The target is glutathione transferase from Ciona intestinalis.

Target sequence: MGENDTERALVDMYTEGIMDMSNVGLAYPFKPDKAQFWSENKEKLGTKYFSVYENILQTTNNGHLVGNKQTMADVLLFESFVHYLHIDKDVLNNYPNLQKFMASQKEIPWVQKFLQPGSNRKPFPDEKYVAMVAEIFFS

Starting minibinder sequence: MTKREAVLEIVEDQLGYFFDLLIYFLEDEAEDDDDDEEIEELRREAEEFLRRWVDRWSDDLYARLFGRDD

This is the structural model for those sequences.
């Protein structure tokens, strides 16, 4: 949420950028040539988005994007990288502060609760779901 | 179902991942977990935030899958 008008503005700006970043990877499961799609986009994502959040985390040096406590920006960033790590387990290899961020977020009790089996967390799209969607695309 | 309708369904499913995690966060931030009205207000706020992205994510996903408007 942020403690003042400046922090609220940063949360708003960062959440918009994070949603833009997440938007790019949305297509991956549904691309006919997933490897080509990923090879074309991985470095662009790093240059345009990951490096920005890496530098912000380096500057704050406390595990949060804004201020010194959890905000919606941290939550959206974490979820975005849960998805990207599912695509490519090595995606954060060049971003040590993002690696530390992901590790620290996983230590938060409500995050652990959400990630446990039996939670309301939806599974990632599987091959069966993707195949059904592909039939619509050619109908 | 059209291609555009299928893309919208994918977008809504994908935004659901963000919605579910935001709800856990907002419920953890609530001072009184027994206040059903506060929890429902927090759910509405998360929905409104994510709804703002539906059209943009839909347009961008369509372009990435079918190459239009790149």
């Amino acid at each position: 949420m942020g403690e003042n008008d400046t922090e609220r503005a940063l949360v708003d700006m960062y959440t918009e950028g994070i949603m833009d970043m997440s938007n790019v990877g949305l297509a991956y499961p549904f691309k006919p040539d997933k490897a080509q799609f990923w090879s074309e986009n991985k470095e662009k994502l790093g240059t345009k988005y990951f490096s920005v959040y890496e530098n912000i985390l380096q500057t704050t040096n406390n595990g949060h994007l804004v201020g010194n406590k959890q905000t919606m920006a941290d939550v959206l960033l974490f979820e975005s990288f849960v998805h990207y790590l599912h695509i490519d387990k090595d995606v954060l290899n060049n971003y040590p502060n993002l690696q530390k961020f992901m590790a620290s977020q996983k230590e938060i009790p409500w995050v652990q609760k959400f990630l446990q089996p039996g939670s309301n967390r939806k599974p990632f799209p599987d091959e069966k779901y993707v195949a059904m969607v592909a039939e619509i695309f050619f109908s | 179902m059209t291609k555009r309708e299928a893309v919208l369904e994918i977008v809504e499913d994908q935004l659901g991942y963000f919605f579910d995690l935001l709800i856990y966060f907002l419920e953890d931030e609530a001072e009184d977990d027994d206040d059903d009205e506060e929890i429902e207000e927090l759910r509405r706020e998360a929905e409104e935030f994510l709804r703002r992205w539906v059209d943009r994510w839909s347009d961008d996903l369509y372009a990435r899958l079918f190459g239009r408007d790149d």

Every structure and binding outcome here is a computed prediction, not a measurement.

## Round 1: L21->F

Would the L21->F variant bind less well than the starting design?

Result: Yes, far less well, by prediction. On the binder's first helix, L21 sits against target V75, F78, E79, W110 and F114. Phenylalanine keeps these neighbors and adds V111, so its contacts don't explain the loss, though crowding may contribute.

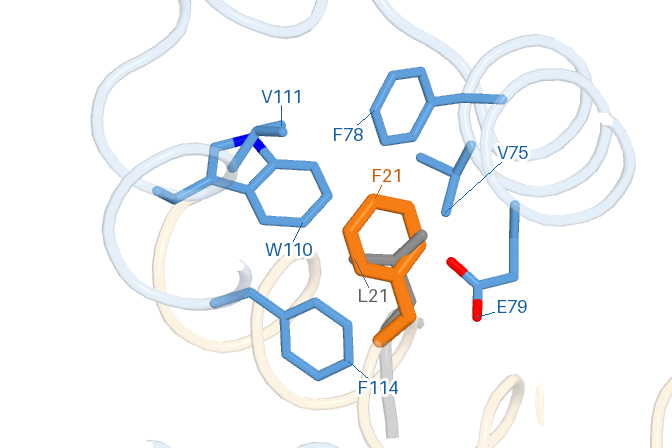
L21->F, with the old side chain gray, the new one orange, and target residues including V75, F78 and W110 blue. Here and below, any dashes link polar atoms that lie close in one sampled model; the text counts only contacts that most of the models share.

## Round 2: F49->Y

Does F49->Y, on the second helix, reduce the binder's affinity?

Result: Yes, predicted affinity falls sharply. F49 rests against target T15, M19, M72 and L76, while the tyrosine variant cannot be placed reliably. This mostly oily patch may have no good way to accommodate a hydroxyl.

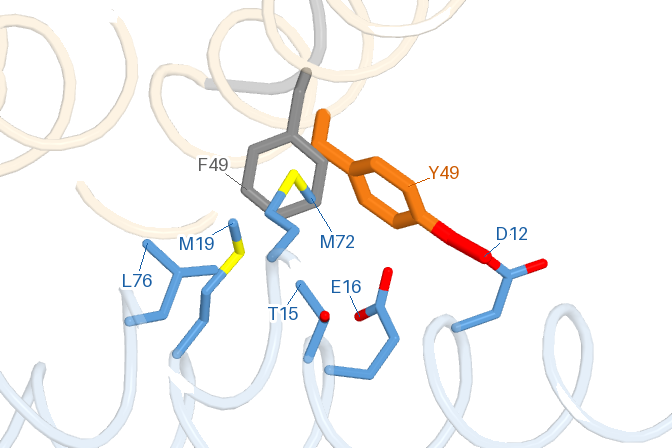
F49->Y beside target T15, M19, M72 and L76.

## Round 3: L65->M

Does the L65->M variant gain or lose affinity?

Result: It loses a great deal of predicted affinity. L65, late in the second helix, touches target F30 and F137. Methionine is also hydrophobic, but it yields no dependable bound structure, leaving the cause unclear.

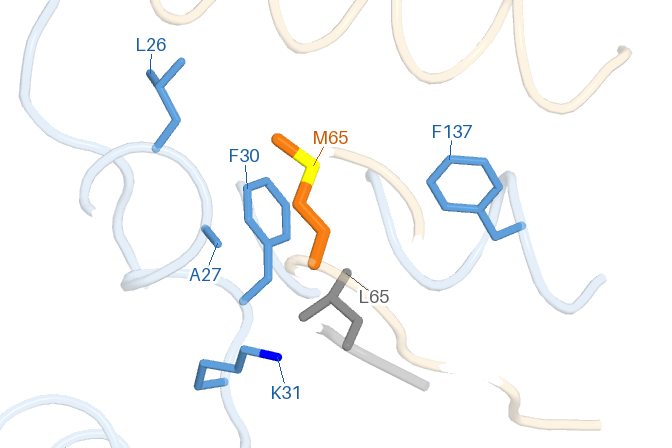
L65->M near target F30 and F137.

## Round 4: F25->W

Could F25->W give the binder a tighter hold?

Result: Yes, the modeled hold is tighter. On the first helix, F25 meets target Q70, T71, V75 and W110. Tryptophan retains them and reaches M72, suggesting that its larger ring covers more hydrophobic surface. This variant becomes the current lead.

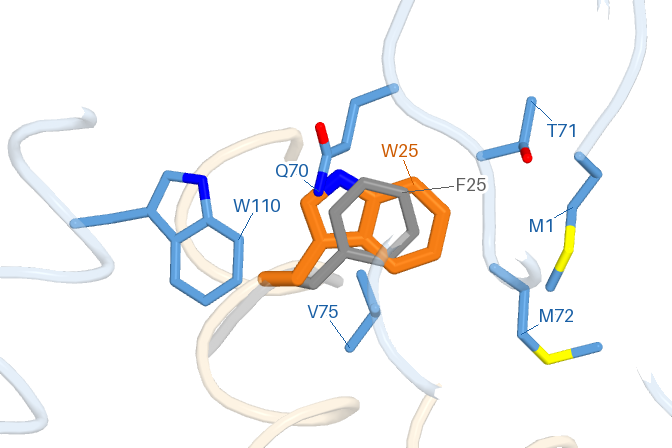
F25->W with target Q70, T71, M72, V75 and W110.

## Round 5: D28->F

Should D28->F count as a gain-of-binding replacement?

Result: No, it is predicted to be neutral. Aspartate and phenylalanine both touch only target W110 from this first-helix position. The ring finds no new partner, and the current lead keeps D28.

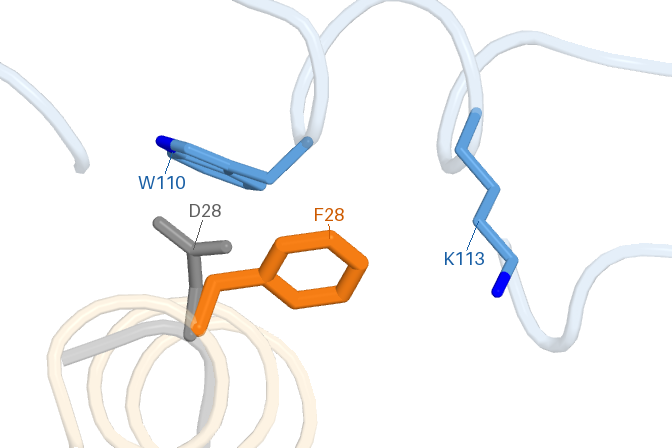
D28->F beside target W110 and K113.

## Round 6: D13->S

How does D13->S look for binding?

Result: Unremarkable, with predicted binding about unchanged. D13, on the first helix, forms a salt bridge and a backbone hydrogen bond with target K122. Serine keeps the backbone bond and trades the bridge for hydrogen bonds to target K122 and Y129, plausibly an even exchange. D13 stays.

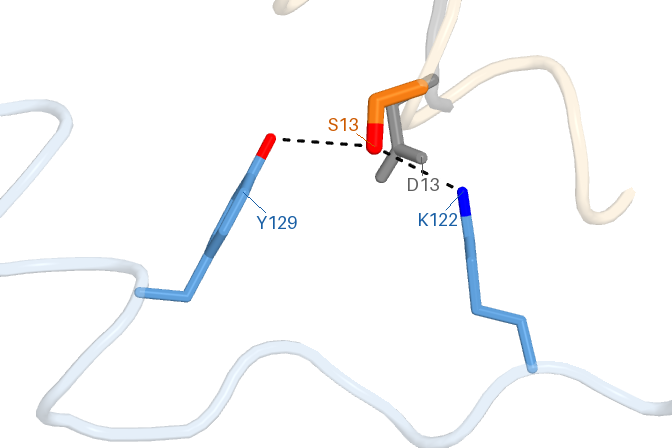
D13->S with target K122 and Y129.

## Round 7: Q14->K

Would the Q14->K variant bind less well than the current lead?

Result: Yes, it is expected to bind much less well. Lysine keeps this first-helix position's contact with target L26 and adds a salt bridge to E79. However, binder D13 loses its backbone bond to target K122, and binder F18 loses target S22 and S80. The new bridge may not repay those losses and the cost of stripping water from a charge.

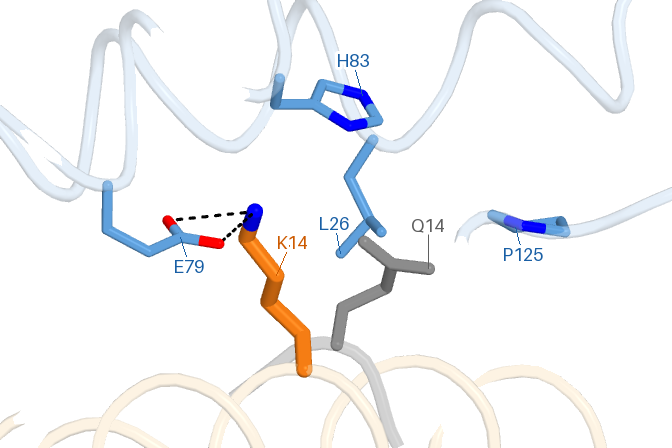
Q14->K among target L26, E79, H83 and P125.

## Round 8: W57->A

Does W57->A reduce the binder's affinity?

Result: No, computed affinity seems steady. On the second helix, W57 lies against target M19, S22, N23 and L26 and hydrogen bonds to the M19 backbone. Alanine only grazes N23 and L26. Gains elsewhere, including a hydrogen bond from binder D13 to target Y129, may compensate. The current lead keeps W57.

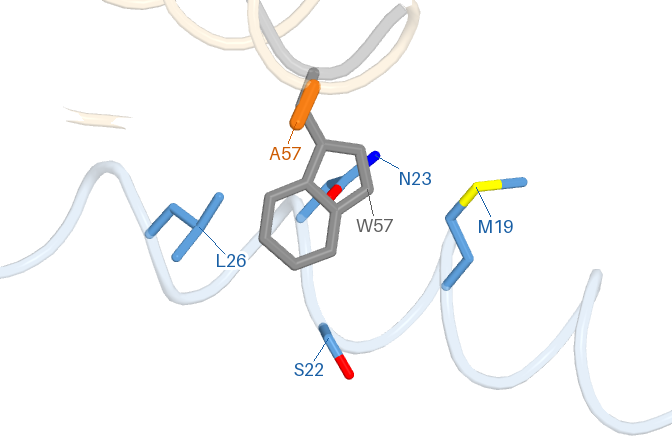
W57->A with target M19, S22, N23 and L26.

## Round 9: L61->H

Does the L61->H variant gain or lose affinity?

Result: It loses heavily in the prediction. L61, on the second helix, touches target L26 and A27, whereas histidine finds no lasting partner. The more polar ring probably suits this hydrophobic spot poorly, and contacts along the binder's first helix shift too.

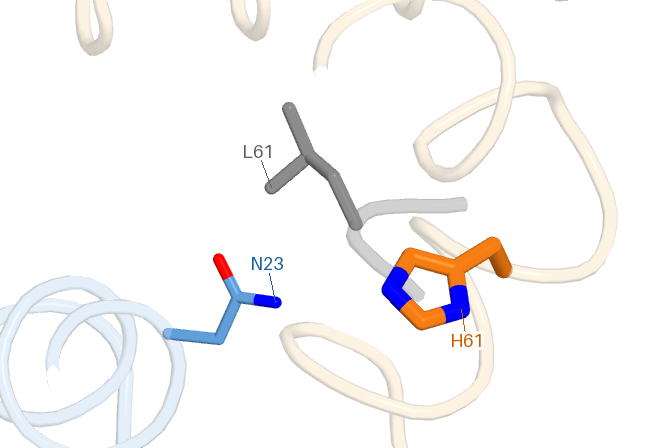
L61->H near target N23, with the old binder overlaid on the new pose.

## Round 10: V7->W

Could V7->W tighten the binder's hold?

Result: No, the predicted hold is looser. Both side chains meet target F137 from early in the first helix, so the extra bulk gains no partner. It may nudge the binder aside, since binder I10 and Q14 change neighbors and binder D60 loses its hydrogen bond to target N23.

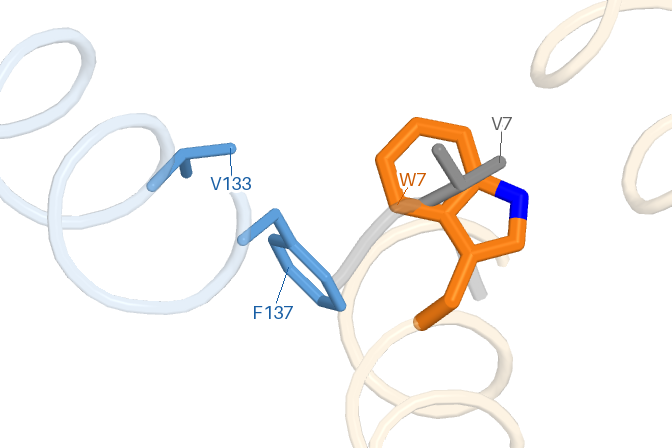
V7->W beside target V133 and F137.

## Round 11: Y24->A

Should Y24->A be considered a gain-of-binding replacement?

Result: Yes, it gains predicted binding. Y24, on the first helix, lies against target W110, K113 and F114. Alanine gives up K113 but still touches both aromatic rings. The contacts alone don't explain the gain, though a small side chain may let the helix settle more comfortably. A24 joins W25 in the current lead.

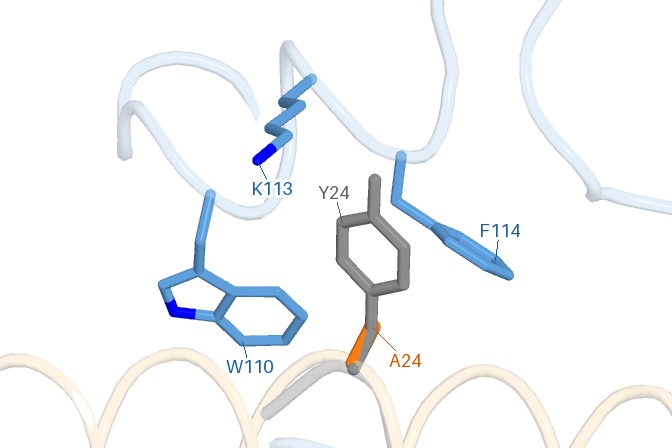
Y24->A with target W110, K113 and F114.

## Round 12: F18->K

How does F18->K look for binding?

Result: Poor, as modeled binding deteriorates. From the first helix, F18 reaches target M19, S22, L76, E79 and S80. Lysine forms a salt bridge with E79 and hydrogen bonds to S22, S80 and the L76 backbone. These apparently cannot make up for losing the ring and tucking a charge into the interface.

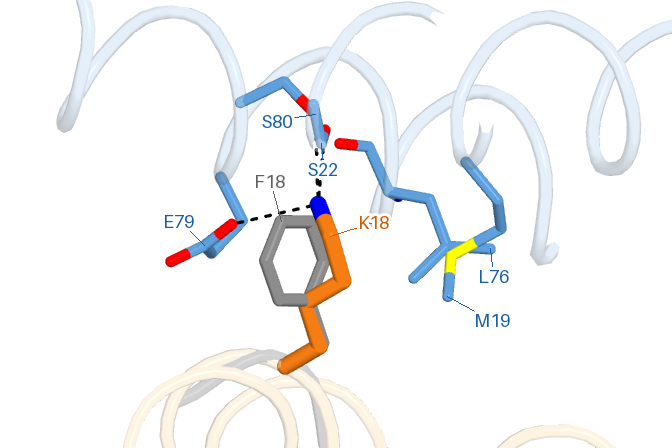
F18->K among target M19, S22, L76, E79 and S80.

## Round 13: Y17->R

Would the Y17->R variant bind less well than the current lead?

Result: No, about as well, by prediction. Y17, on the first helix, contacts target E79, H83 and the loop from K122 to F124, hydrogen bonding to the P123 backbone. Arginine pairs with E79 and bonds to the K122 backbone, but also approaches the target's positively charged R121. These effects may cancel, and Y17 stays.

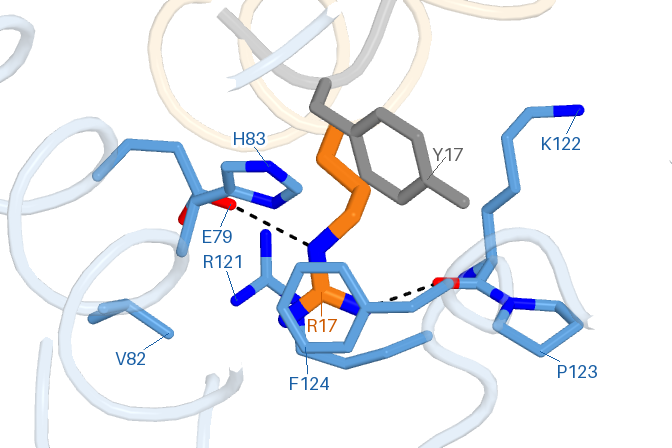
Y17->R with target E79, H83 and R121 through F124.

## Round 14: L21->E

Does L21->E reduce the binder's affinity?

Result: Yes, predicted affinity drops steeply. Where leucine touches target V75, E79, W110 and F114, glutamate puts a negative charge among V75, F78, W110 and F114, close to the negative E79. Charge burial and repulsion probably both hurt.

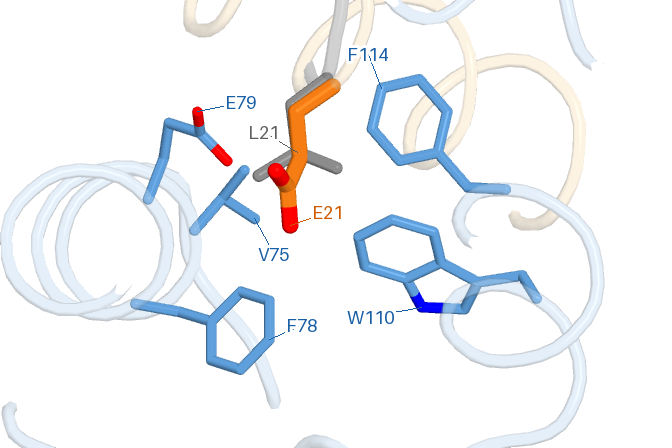
L21->E among target V75, F78, E79, W110 and F114.

## Round 15: L21->I

Does the L21->I variant gain or lose affinity?

Result: Neither, as computed affinity is about the same. Isoleucine keeps leucine's target neighbors and adds F78. Its matching size and oily character seem to suit the pocket equally well, and the current lead retains L21.

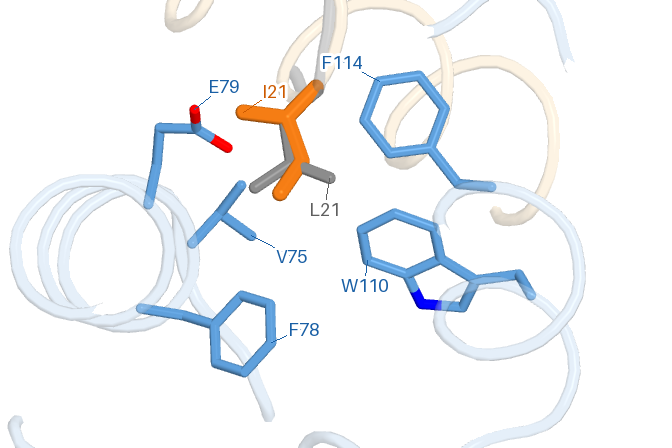
L21->I with target V75, F78, E79, W110 and F114.

## Round 16: D60->Y

Could D60->Y give the binder a tighter hold?

Result: No, the modeled hold stays similar. D60, on the second helix, hydrogen bonds to target N23, while tyrosine makes no consistent contact. New contacts from binder D13 and Q14 to target Y129 may offset the lost bond. The replacement is not kept.

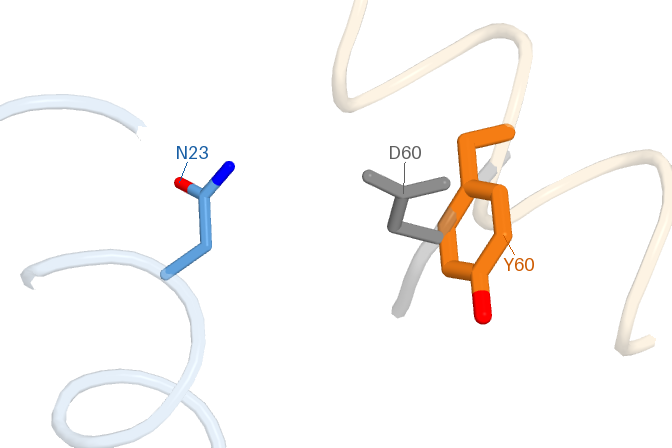
D60->Y near target N23.

## Round 17: F18->L

Should F18->L count as a gain-of-binding replacement?

Result: No, it loses predicted binding. Phenylalanine spans target M19, S22, L76, E79 and S80, but leucine merely brushes E79. Together with the lysine result, this suggests that the site favors the ring's size and shape.

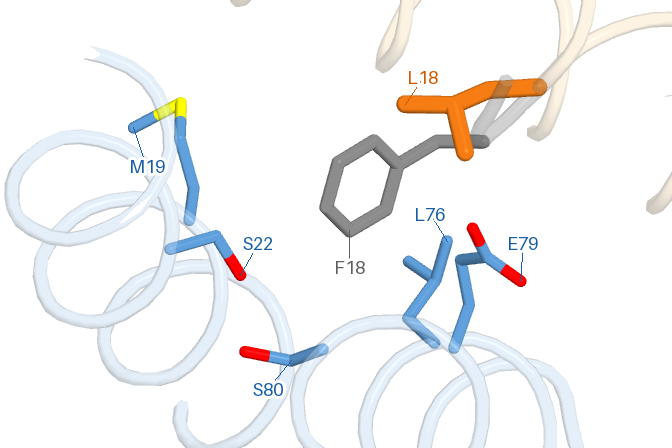
F18->L beside target M19, S22, L76, E79 and S80.

## Round 18: L21->F

How does L21->F look for binding now that the current lead carries A24 and W25?

Result: Unremarkable, with predicted binding about level, so L21 stays. Phenylalanine keeps leucine's partners and adds target F78 and V111, giving it the same neighbors as in round 1, where it fares far worse. The nearby replacements may help accommodate the ring, though neither can be credited alone.

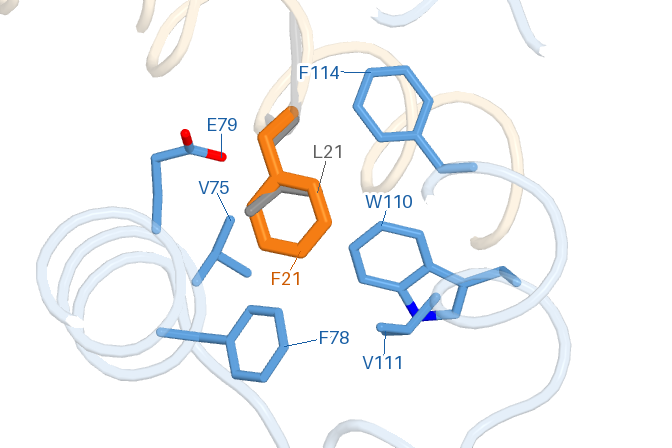
L21->F among target V75, F78, W110, V111 and F114.

## Round 19: D60->I

Would the D60->I variant bind less well than the current lead?

Result: No, it is predicted to bind better, and it is kept. Isoleucine gives up aspartate's hydrogen bond to target N23 and has no stable contact of its own. Elsewhere, binder A6 gains target I136, binder I10 trades target F137 for M132, and binder D13 forms a salt bridge with target K128. Tyrosine also drops the N23 bond without improving, so the benefit may come indirectly from a shift in how the binder sits.

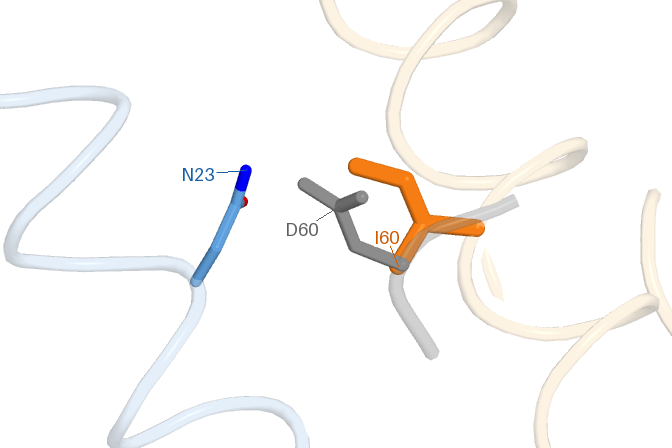
D60->I near target N23.

## What this target wants

The best design combines Y24->A, F25->W and D60->I, and is predicted to bind far better than the start, with a confidently modeled interface.

Final sequence: MTKREAVLEIVEDQLGYFFDLLIAWLEDEAEDDDDDEEIEELRREAEEFLRRWVDRWSDILYARLFGRDD

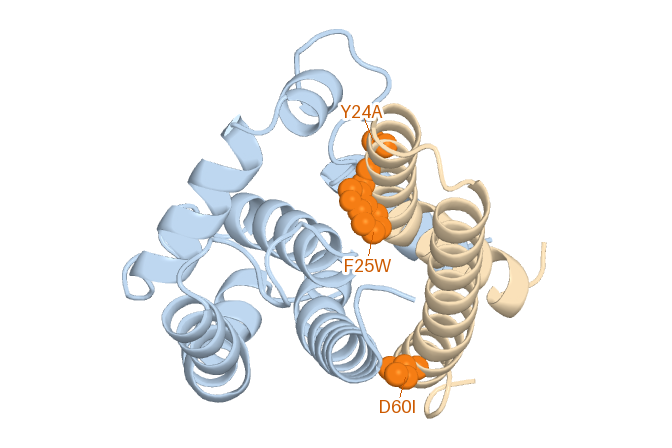
The final complex, with the target pale blue, the binder pale orange and the changed side chains as orange spheres.

The predictions favor a hydrophobic binder face over the target's M72, V75, L76, W110 and F114. On the first helix, that means phenylalanine at 18, leucine or isoleucine at 21, and a small alanine at 24 beside a broad tryptophan at 25. On the second, they favor keeping F49, L61 and L65, with isoleucine at 60, although L65 and I60 make no steady target contact in the final model.

Binder positions 13 and 17 engage the target's loop around K122 and accept the alternative hydrogen-bonding side chains tried. Positions 28 and 57 also tolerate their replacements.

The predictions discourage lysine at binder position 14 or 18, even when it pairs with target E79, and glutamate at 21. They also disfavor more polar rings at 49 and 61, leucine at 18 and tryptophan at 7, while phenylalanine at 21 is tolerated only in the design carrying A24 and W25.